# An antibody Fv against a bacterial stress-response A/B barrel domain-containing protein

Sequence of the target, a stress-response A/B barrel domain-containing protein: MLETGPVGKVRNACKRCKIGLEMLVHIVCWKYTPETTPAQREEHIARLRVLPNIIPNIVSFEVGADVLHLERSFDTGLVVKYPDRADLDLYTDHPEHQKVAALGKEIADKVVSVDFFV

Starting Fv, with heavy (H:) and light (L:) chains each numbered sequentially: VH: EVQLVQSGAEVKKPGESLKISCKGSGYPFNFASIGWVRQMPGKGLEWMGDIKLKESETTYSEKFKVQVTISADKSISTAYLQWSSLKASDTAMYYCARGRYFYDSDDRYVLEYWGQGTLVTVSS VL: DIVMTQTPLSLSVTPGQPASISCRSSQSLVDDYGKNYLHWYLQKPGQSPQLLIYKASILESGVPDRFSGSGSGTDFTLKISRVEAEDVGVYYCSQNLQSPLTFGQGTKVEIK

Backbone model:
Amino acid sequence: MLETGPVGKVRNACKRCKIGLEMLVHIVCWKYTPETTPAQREEHIARLRVLPNIIPNIVSFEVGADVLHLERSFDTGLVVKYPDRADLDLYTDHPEHQKVAALGKEIADKVVSVDFFV
Amino acid sequence: EVQLVQSGAEVKKPGESLKISCKGSGYPFNFASIGWVRQMPGKGLEWMGDIKLKESETTYSEKFKVQVTISADKSISTAYLQWSSLKASDTAMYYCARGRYFYDSDDRYVLEYWGQGTLVTVSS
Amino acid sequence: DIVMTQTPLSLSVTPGQPASISCRSSQSLVDDYGKNYLHWYLQKPGQSPQLLIYKASILESGVPDRFSGSGSGTDFTLKISRVEAEDVGVYYCSQNLQSPLTFGQGTKVEIK
């Protein structure tokens, strides 16, 4: 909720400044093993796509398969935005996320991530 | 549906060999880990070791390192626990369990799904 | 090895009443990022263990919210706000901050 006060009181100004000035961006890329089947890749993406329906406080959630297929390309990418670090921690520790993350670790050779404020 | 189905109960004599099995289904078996847990009669749970199937690596609790061998056959989605020479003190229930790794750890897991257990009885 | 000590070892509870189980570790279970690697399992009579709580306080999917976990460092608690008949069994705490994975000795919960 955005609030504006006309005069001299600090109320929810930090909340408004926080929402308007900073978000946390979470980016993950997977490179699957050669043994990982197309069906396993599709299941992994499908399970990731369910997470925003069950985990609260996600500002945006995008996941998809790579389309360029360059030598440096990974196979699946995810971009999630949260209001703050506490919401990222909630997502990270959520049992449904933990199950999907474990699947991703199991079927990938490499998983990379970066988390930054915008 | 994730399932771990263990081989049936065994009655053995001291000195005999034994290999018990744990067959996994409903998940990518060859990429996961399988841990083995002992429960002696009337006692608590003891982690014996695991096999990380993706890396084909085994880790043992020091207590069990020379007592048992942990192995797997990926072609039939099966992990094994075996003794070359059983002792009466090996009488116990043995569970296999699938490890679920934490997102924020490279090597830590919880035992997410458990087999039904294999009772091994060793008596003269 | 990290030793896990549970108290009490046995607990009789009137249905609908709360229950509380303490678990202490011989070393801190906190990693460099402030996360506690303390977990709770339940073994119901005649059944295999099942995961209830991980990282001290997070409920596994499908676990009723009458269960809760708390604590940090070396001192942890599992609570059941209203014990039901299906909650009987042996509760184990476990750590995996360090290998080998170790369990507490178990707390048997019964209905009286």

All structures and outcomes here are computed predictions, unconfirmed by experiment.

## 1. L:E60D

For the L:E60D variant, predicted binding is about the same, so the starting design remains the current lead. In CDR-L2, L:Glu60 forms a salt bridge with target Lys99, whereas the shorter aspartate only grazes that lysine and target Pro95. The bridge appears dispensable.

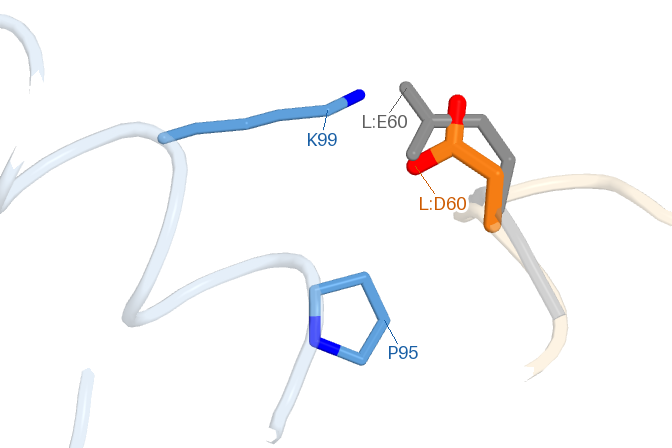
L:E60D beside target Pro95 and Lys99, with the old side chain gray, the new one orange and target residues blue. Dashes in these pictures mark polar contacts in a single prediction; the description keeps to bonds found in a majority of the models.

## 2. L:S61N

With L:S61N, the Fv is predicted to bind far more loosely than the current lead. L:Ser61, in CDR-L2, hydrogen-bonds to target Glu96. The larger amide may not fit this polar contact, although the variant cannot be placed reliably enough to tell.

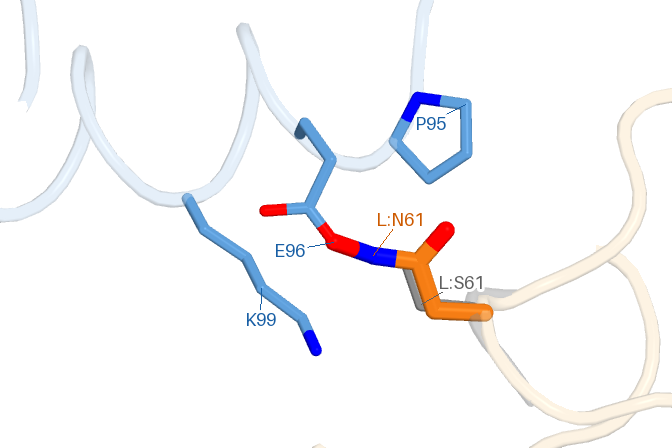
L:S61N beside target Pro95, Glu96 and Lys99.

## 3. H:P28F

The binder is altered by H:P28F, and its predicted grip stays much as it was. H:Pro28, in CDR-H1, rests against target Leu103 and Ile107; phenylalanine also reaches target Gln40, Glu43 and Arg47. However, H:Lys54 loses its hydrogen bonds to the backbone of target Lys105 and Ala108, and H:Phe102 loses its bond to that lysine. Gains and losses may cancel, and proline stays.

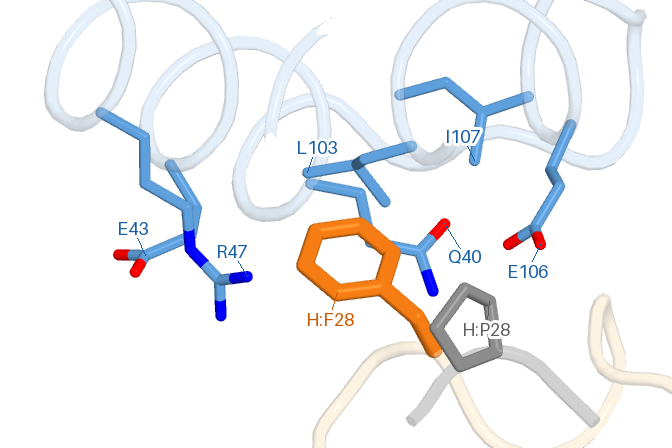
H:P28F among target Gln40, Glu43, Arg47, Leu103 and Ile107.

## 4. H:Y103P

For the H:Y103P variant, predicted binding is better, making it the current lead. In CDR-H3, H:Tyr103 lies against target Thr92, His97 and Ala101, with backbone hydrogen bonds to target Gln98 and Lys105. Proline gives up those bonds and nestles against target His97, Gln98 and Ala101.

Elsewhere, target Lys99 gains a hydrogen bond from L:Ser61 and is no longer crowded by the like charge of H:Arg100, while H:Pro28 loses contact with target Leu103. A compact residue may let the loop settle more favorably.

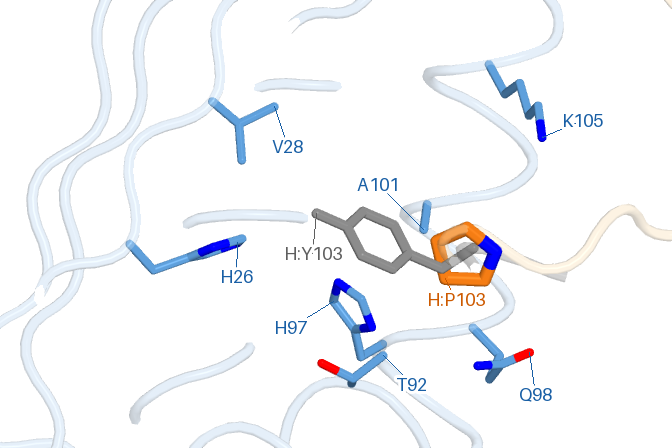
H:Y103P among target Thr92, His97, Gln98, Ala101 and Lys105.

## 5. L:Y54S

With L:Y54S, the Fv is expected to bind far more loosely than the current lead. The framework residue L:Tyr54 hydrogen-bonds to the backbone of target Asp93 and leans on target Pro95 and Gln98. No dependable arrangement emerges with serine, which is probably too small to replace the ring against this helix.

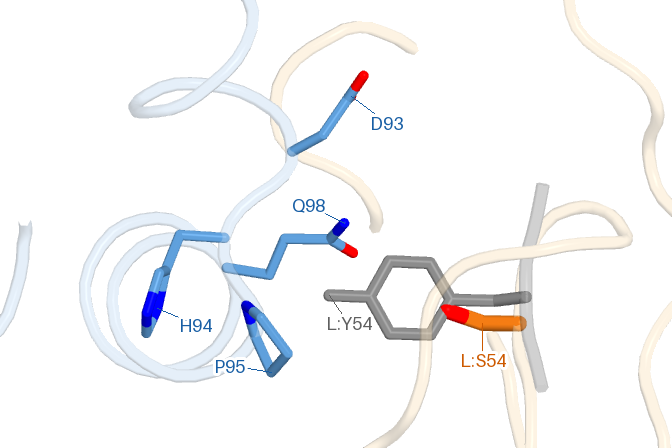
L:Y54S beside target Asp93, His94, Pro95 and Gln98.

## 6. H:F102N

The binder is altered by H:F102N, which greatly loosens its predicted grip. H:Phe102, in CDR-H3, makes a backbone hydrogen bond to target Lys105, and the variant's contacts are uncertain. Asparagine could in principle keep a backbone bond, so that contact alone does not explain the loss.

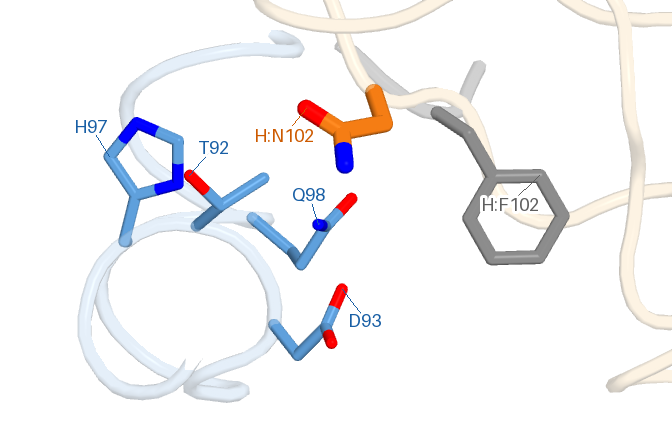
H:F102N beside target Thr92, Asp93, His97 and Gln98.

## 7. H:A32H

For the H:A32H variant, predicted binding is far worse. H:Ala32, in CDR-H1, only brushes target Glu106, and histidine yields no trustworthy placement. The slight contact may conceal a confined space with no room for a ring.

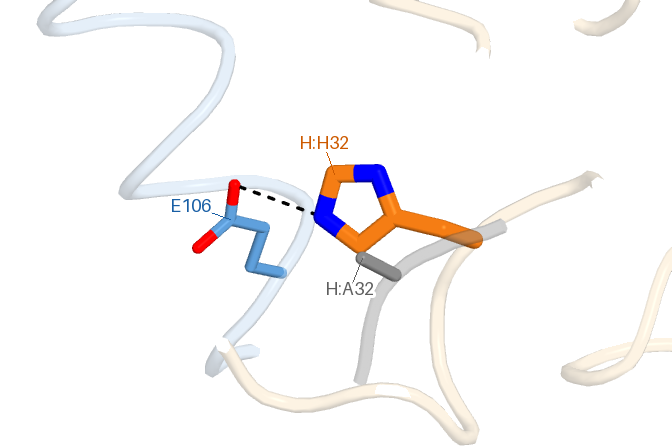
H:A32H beside target Glu106.

## 8. H:F102R

With H:F102R, modelled binding is far looser than in the current lead. Whether the backbone bond to target Lys105 survives is unclear, since the complex is poorly defined. Both an amide and a cation fare badly here, suggesting that the hydrophobic ring helps to shape CDR-H3.

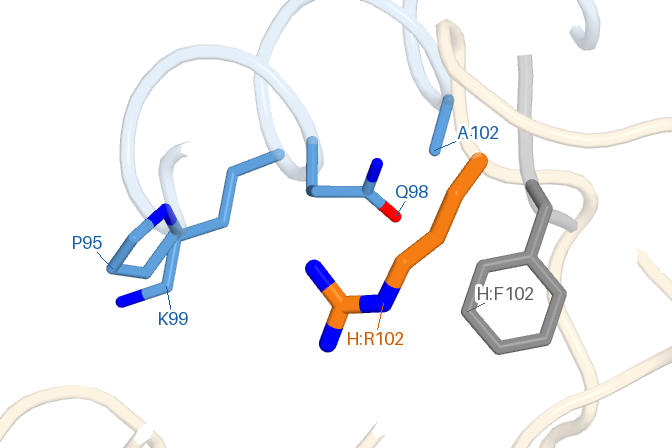
H:F102R laid onto the earlier design's pose, beside target Pro95, Gln98, Lys99 and Ala102.

## 9. H:E112Q

The binder is altered by H:E112Q, and its computed grip is much weakened. H:Glu112, in CDR-H3, has only marginal contact with target Lys99, and the glutamine variant cannot be positioned with confidence. Because the edit removes charge while preserving size, the carboxylate may balance nearby positive charges or support the loop.

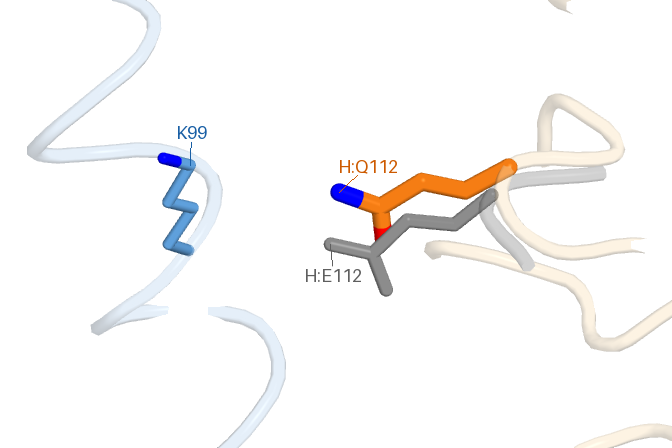
H:E112Q beside target Lys99.

## 10. H:Y101D

For the H:Y101D variant, predicted binding is worse. H:Tyr101, in CDR-H3, skims target Ala102 and Lys105. Aspartate presses against that lysine and forms a salt bridge with it, but the backbone bond from H:Phe102 to the same residue disappears. The new charge pair seemingly fails to repay the loss of that bond and the aromatic ring.

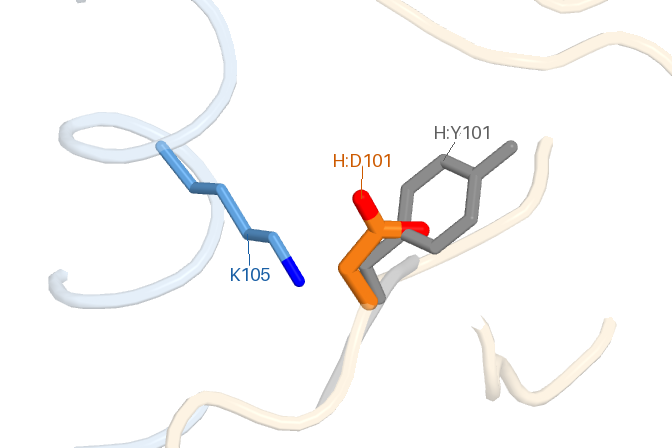
H:Y101D beside target Lys105.

## 11. H:R100L

With H:R100L, the Fv is predicted to bind far more loosely. In the current lead, H:Arg100 of CDR-H3 lies along target Gln98 and Ala102; leucine leaves the binding geometry unresolved. A branched hydrocarbon may lack the reach or polar tip that this site needs.

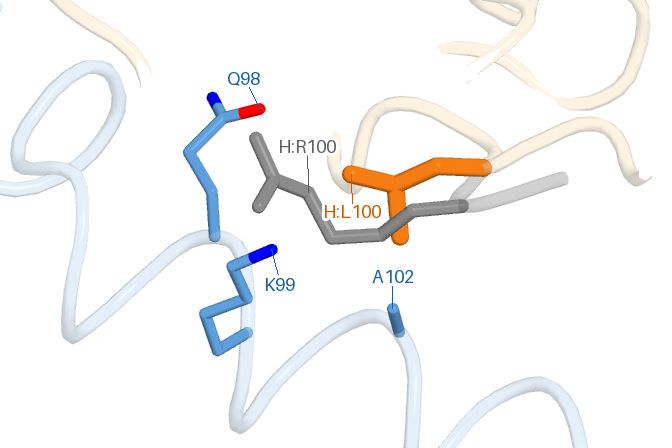
H:R100L beside target Gln98, Lys99 and Ala102.

## 12. H:G99L

The binder is altered by H:G99L, which greatly tightens its predicted grip, so H:G99L+H:Y103P becomes the current lead. Like glycine, leucine at this CDR-H3 position scarcely meets target Glu106. The gains lie elsewhere: H:Lys54 adds a hydrogen bond to the backbone of target Glu106, and H:Phe102 settles against target Gln98. Leucine plausibly acts indirectly, by restricting the loop's flexibility or filling space within the Fv.

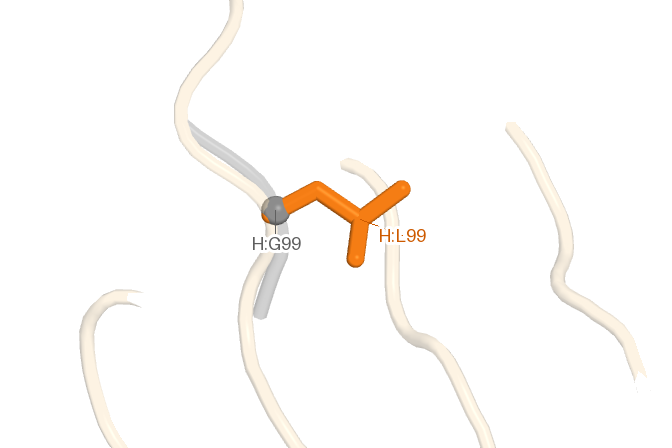
H:G99L, with no target residue near enough to be drawn.

## 13. H:A32G

For the H:A32G variant, predicted binding is essentially unchanged, and alanine is retained. Both residues make only glancing contact with target Glu106. H:Asp106 gains a salt bridge to target Lys105, and H:Asp104 no longer sits close to the like-charged target Asp93, without evident net benefit. The methyl group appears optional.

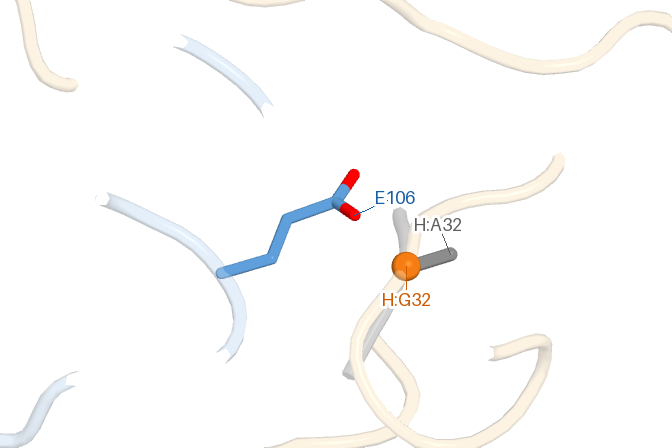
H:A32G beside target Glu106.

## 14. L:Y54F

With L:Y54F, the Fv is predicted to bind much like the current lead, which keeps its place. Phenylalanine preserves the contacts with target Pro95 and Gln98 but cannot hydrogen-bond to target Asp93. Among other shifts, L:Lys55 loses its salt bridge to that aspartate, while H:Asp106 and L:Glu60 gain bridges to target Lys105 and Lys99, respectively. Set beside the serine result, this suggests that the ring matters more than the hydroxyl.

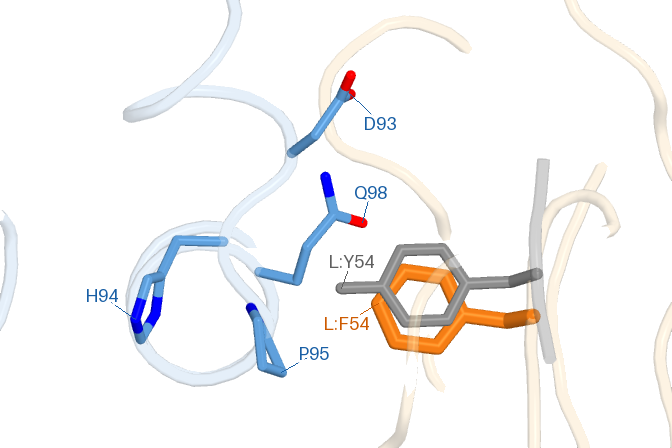
L:Y54F beside target Asp93, His94, Pro95 and Gln98.

## 15. H:P103A

The binder is altered by H:P103A, and its predicted grip tightens, making this variant the current lead. Proline's packing against target His97, Gln98 and Ala101 gives way to a backbone hydrogen bond with target Gln98, although H:Phe102 no longer rests on that glutamine. Alanine is small and restores the backbone NH that proline lacks, which may combine a close fit with better hydrogen bonding.

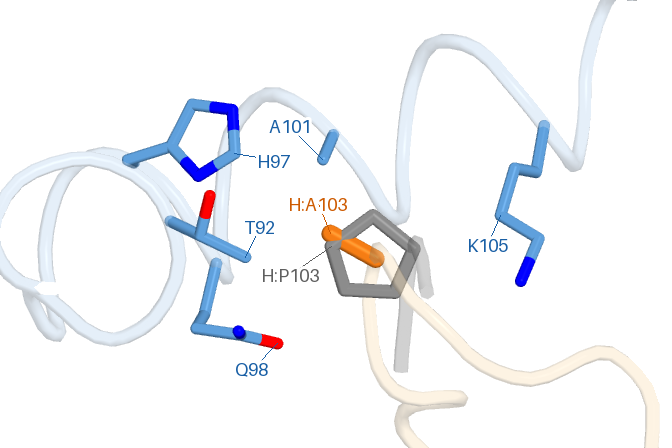
H:P103A among target Thr92, His97, Gln98, Ala101 and Lys105.

## 16. H:A32K

For the H:A32K variant, predicted binding is far worse. Where alanine hardly reaches target Glu106, lysine lies against it and forms a salt bridge. With glycine tolerated and both histidine and lysine penalized, small size seems to matter more here than complementary charge.

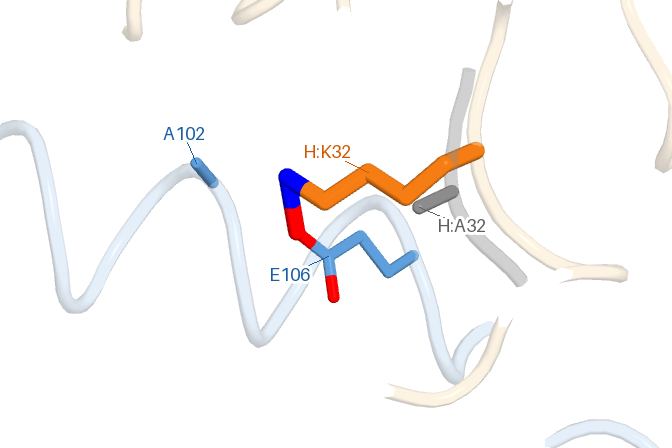
H:A32K beside target Ala102 and Glu106.

## 17. H:R100Q

With H:R100Q, modelled binding is looser than in the current lead. Arginine here fits against target Gln98, Lys99 and Ala102, all of which glutamine merely grazes. New salt bridges from H:Glu112 and L:Glu60 to target Lys99 apparently do not compensate. Together with the leucine result, this points to a preference for a long side chain with a polar, perhaps charged, end.

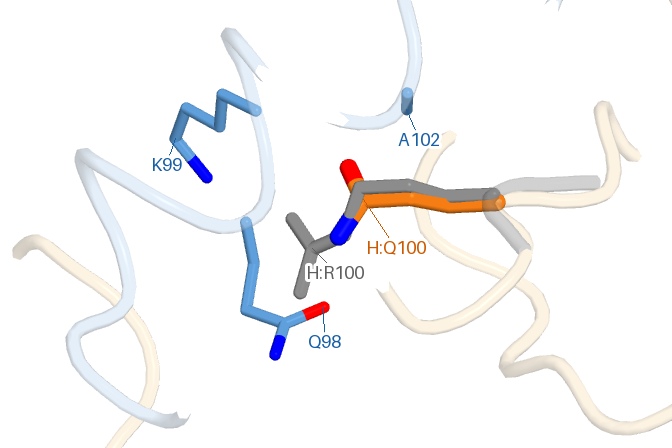
H:R100Q beside target Gln98, Lys99 and Ala102.

## The final design and the target's preferences

The best design comes from trial 15 and carries H:G99L+H:Y103A relative to the start. It is predicted to bind far better than the starting Fv, with a confidently modelled interface.

Final sequence: VH: EVQLVQSGAEVKKPGESLKISCKGSGYPFNFASIGWVRQMPGKGLEWMGDIKLKESETTYSEKFKVQVTISADKSISTAYLQWSSLKASDTAMYYCARLRYFADSDDRYVLEYWGQGTLVTVSS VL: DIVMTQTPLSLSVTPGQPASISCRSSQSLVDDYGKNYLHWYLQKPGQSPQLLIYKASILESGVPDRFSGSGSGTDFTLKISRVEAEDVGVYYCSQNLQSPLTFGQGTKVEIK

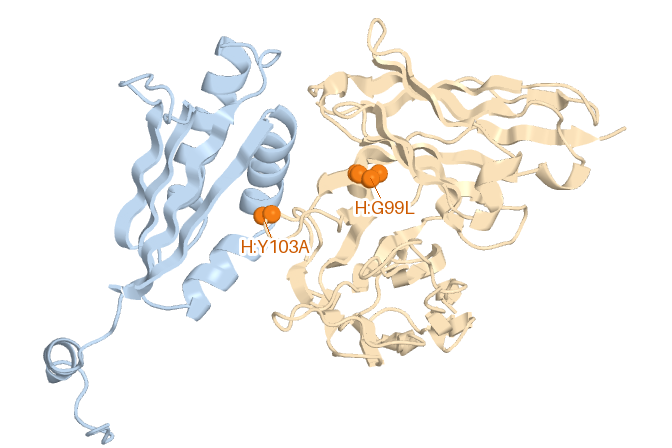
The final complex, with the target pale blue, the binder pale orange and the side chains of H:G99L+H:Y103A as orange spheres.

The predictions favor a binder that follows the largely helical target surface from Thr92 to Ala108. At one end, L:Lys35 and L:Lys55 pair with target Asp93, an aromatic ring at L:54 covers target Pro95 and Gln98, and the small, polar L:Ser61 bonds to target Glu96 and Lys99. At the other, H:Arg98 pairs with target Glu106, H:Phe31 lies against target Glu106 and Ile107, and H:Lys54 bonds to the target backbone, although no trial edits these binder residues.

Within CDR-H3, the predictions favor leucine at H:99, arginine at H:100, aromatic rings at H:101 and H:102, a small residue able to hydrogen-bond through its backbone at H:103, and an acid at H:112. They disfavor bulk at H:32, asparagine at L:61, removal of the ring at L:54, and salt bridges gained at the expense of fit or backbone hydrogen bonds.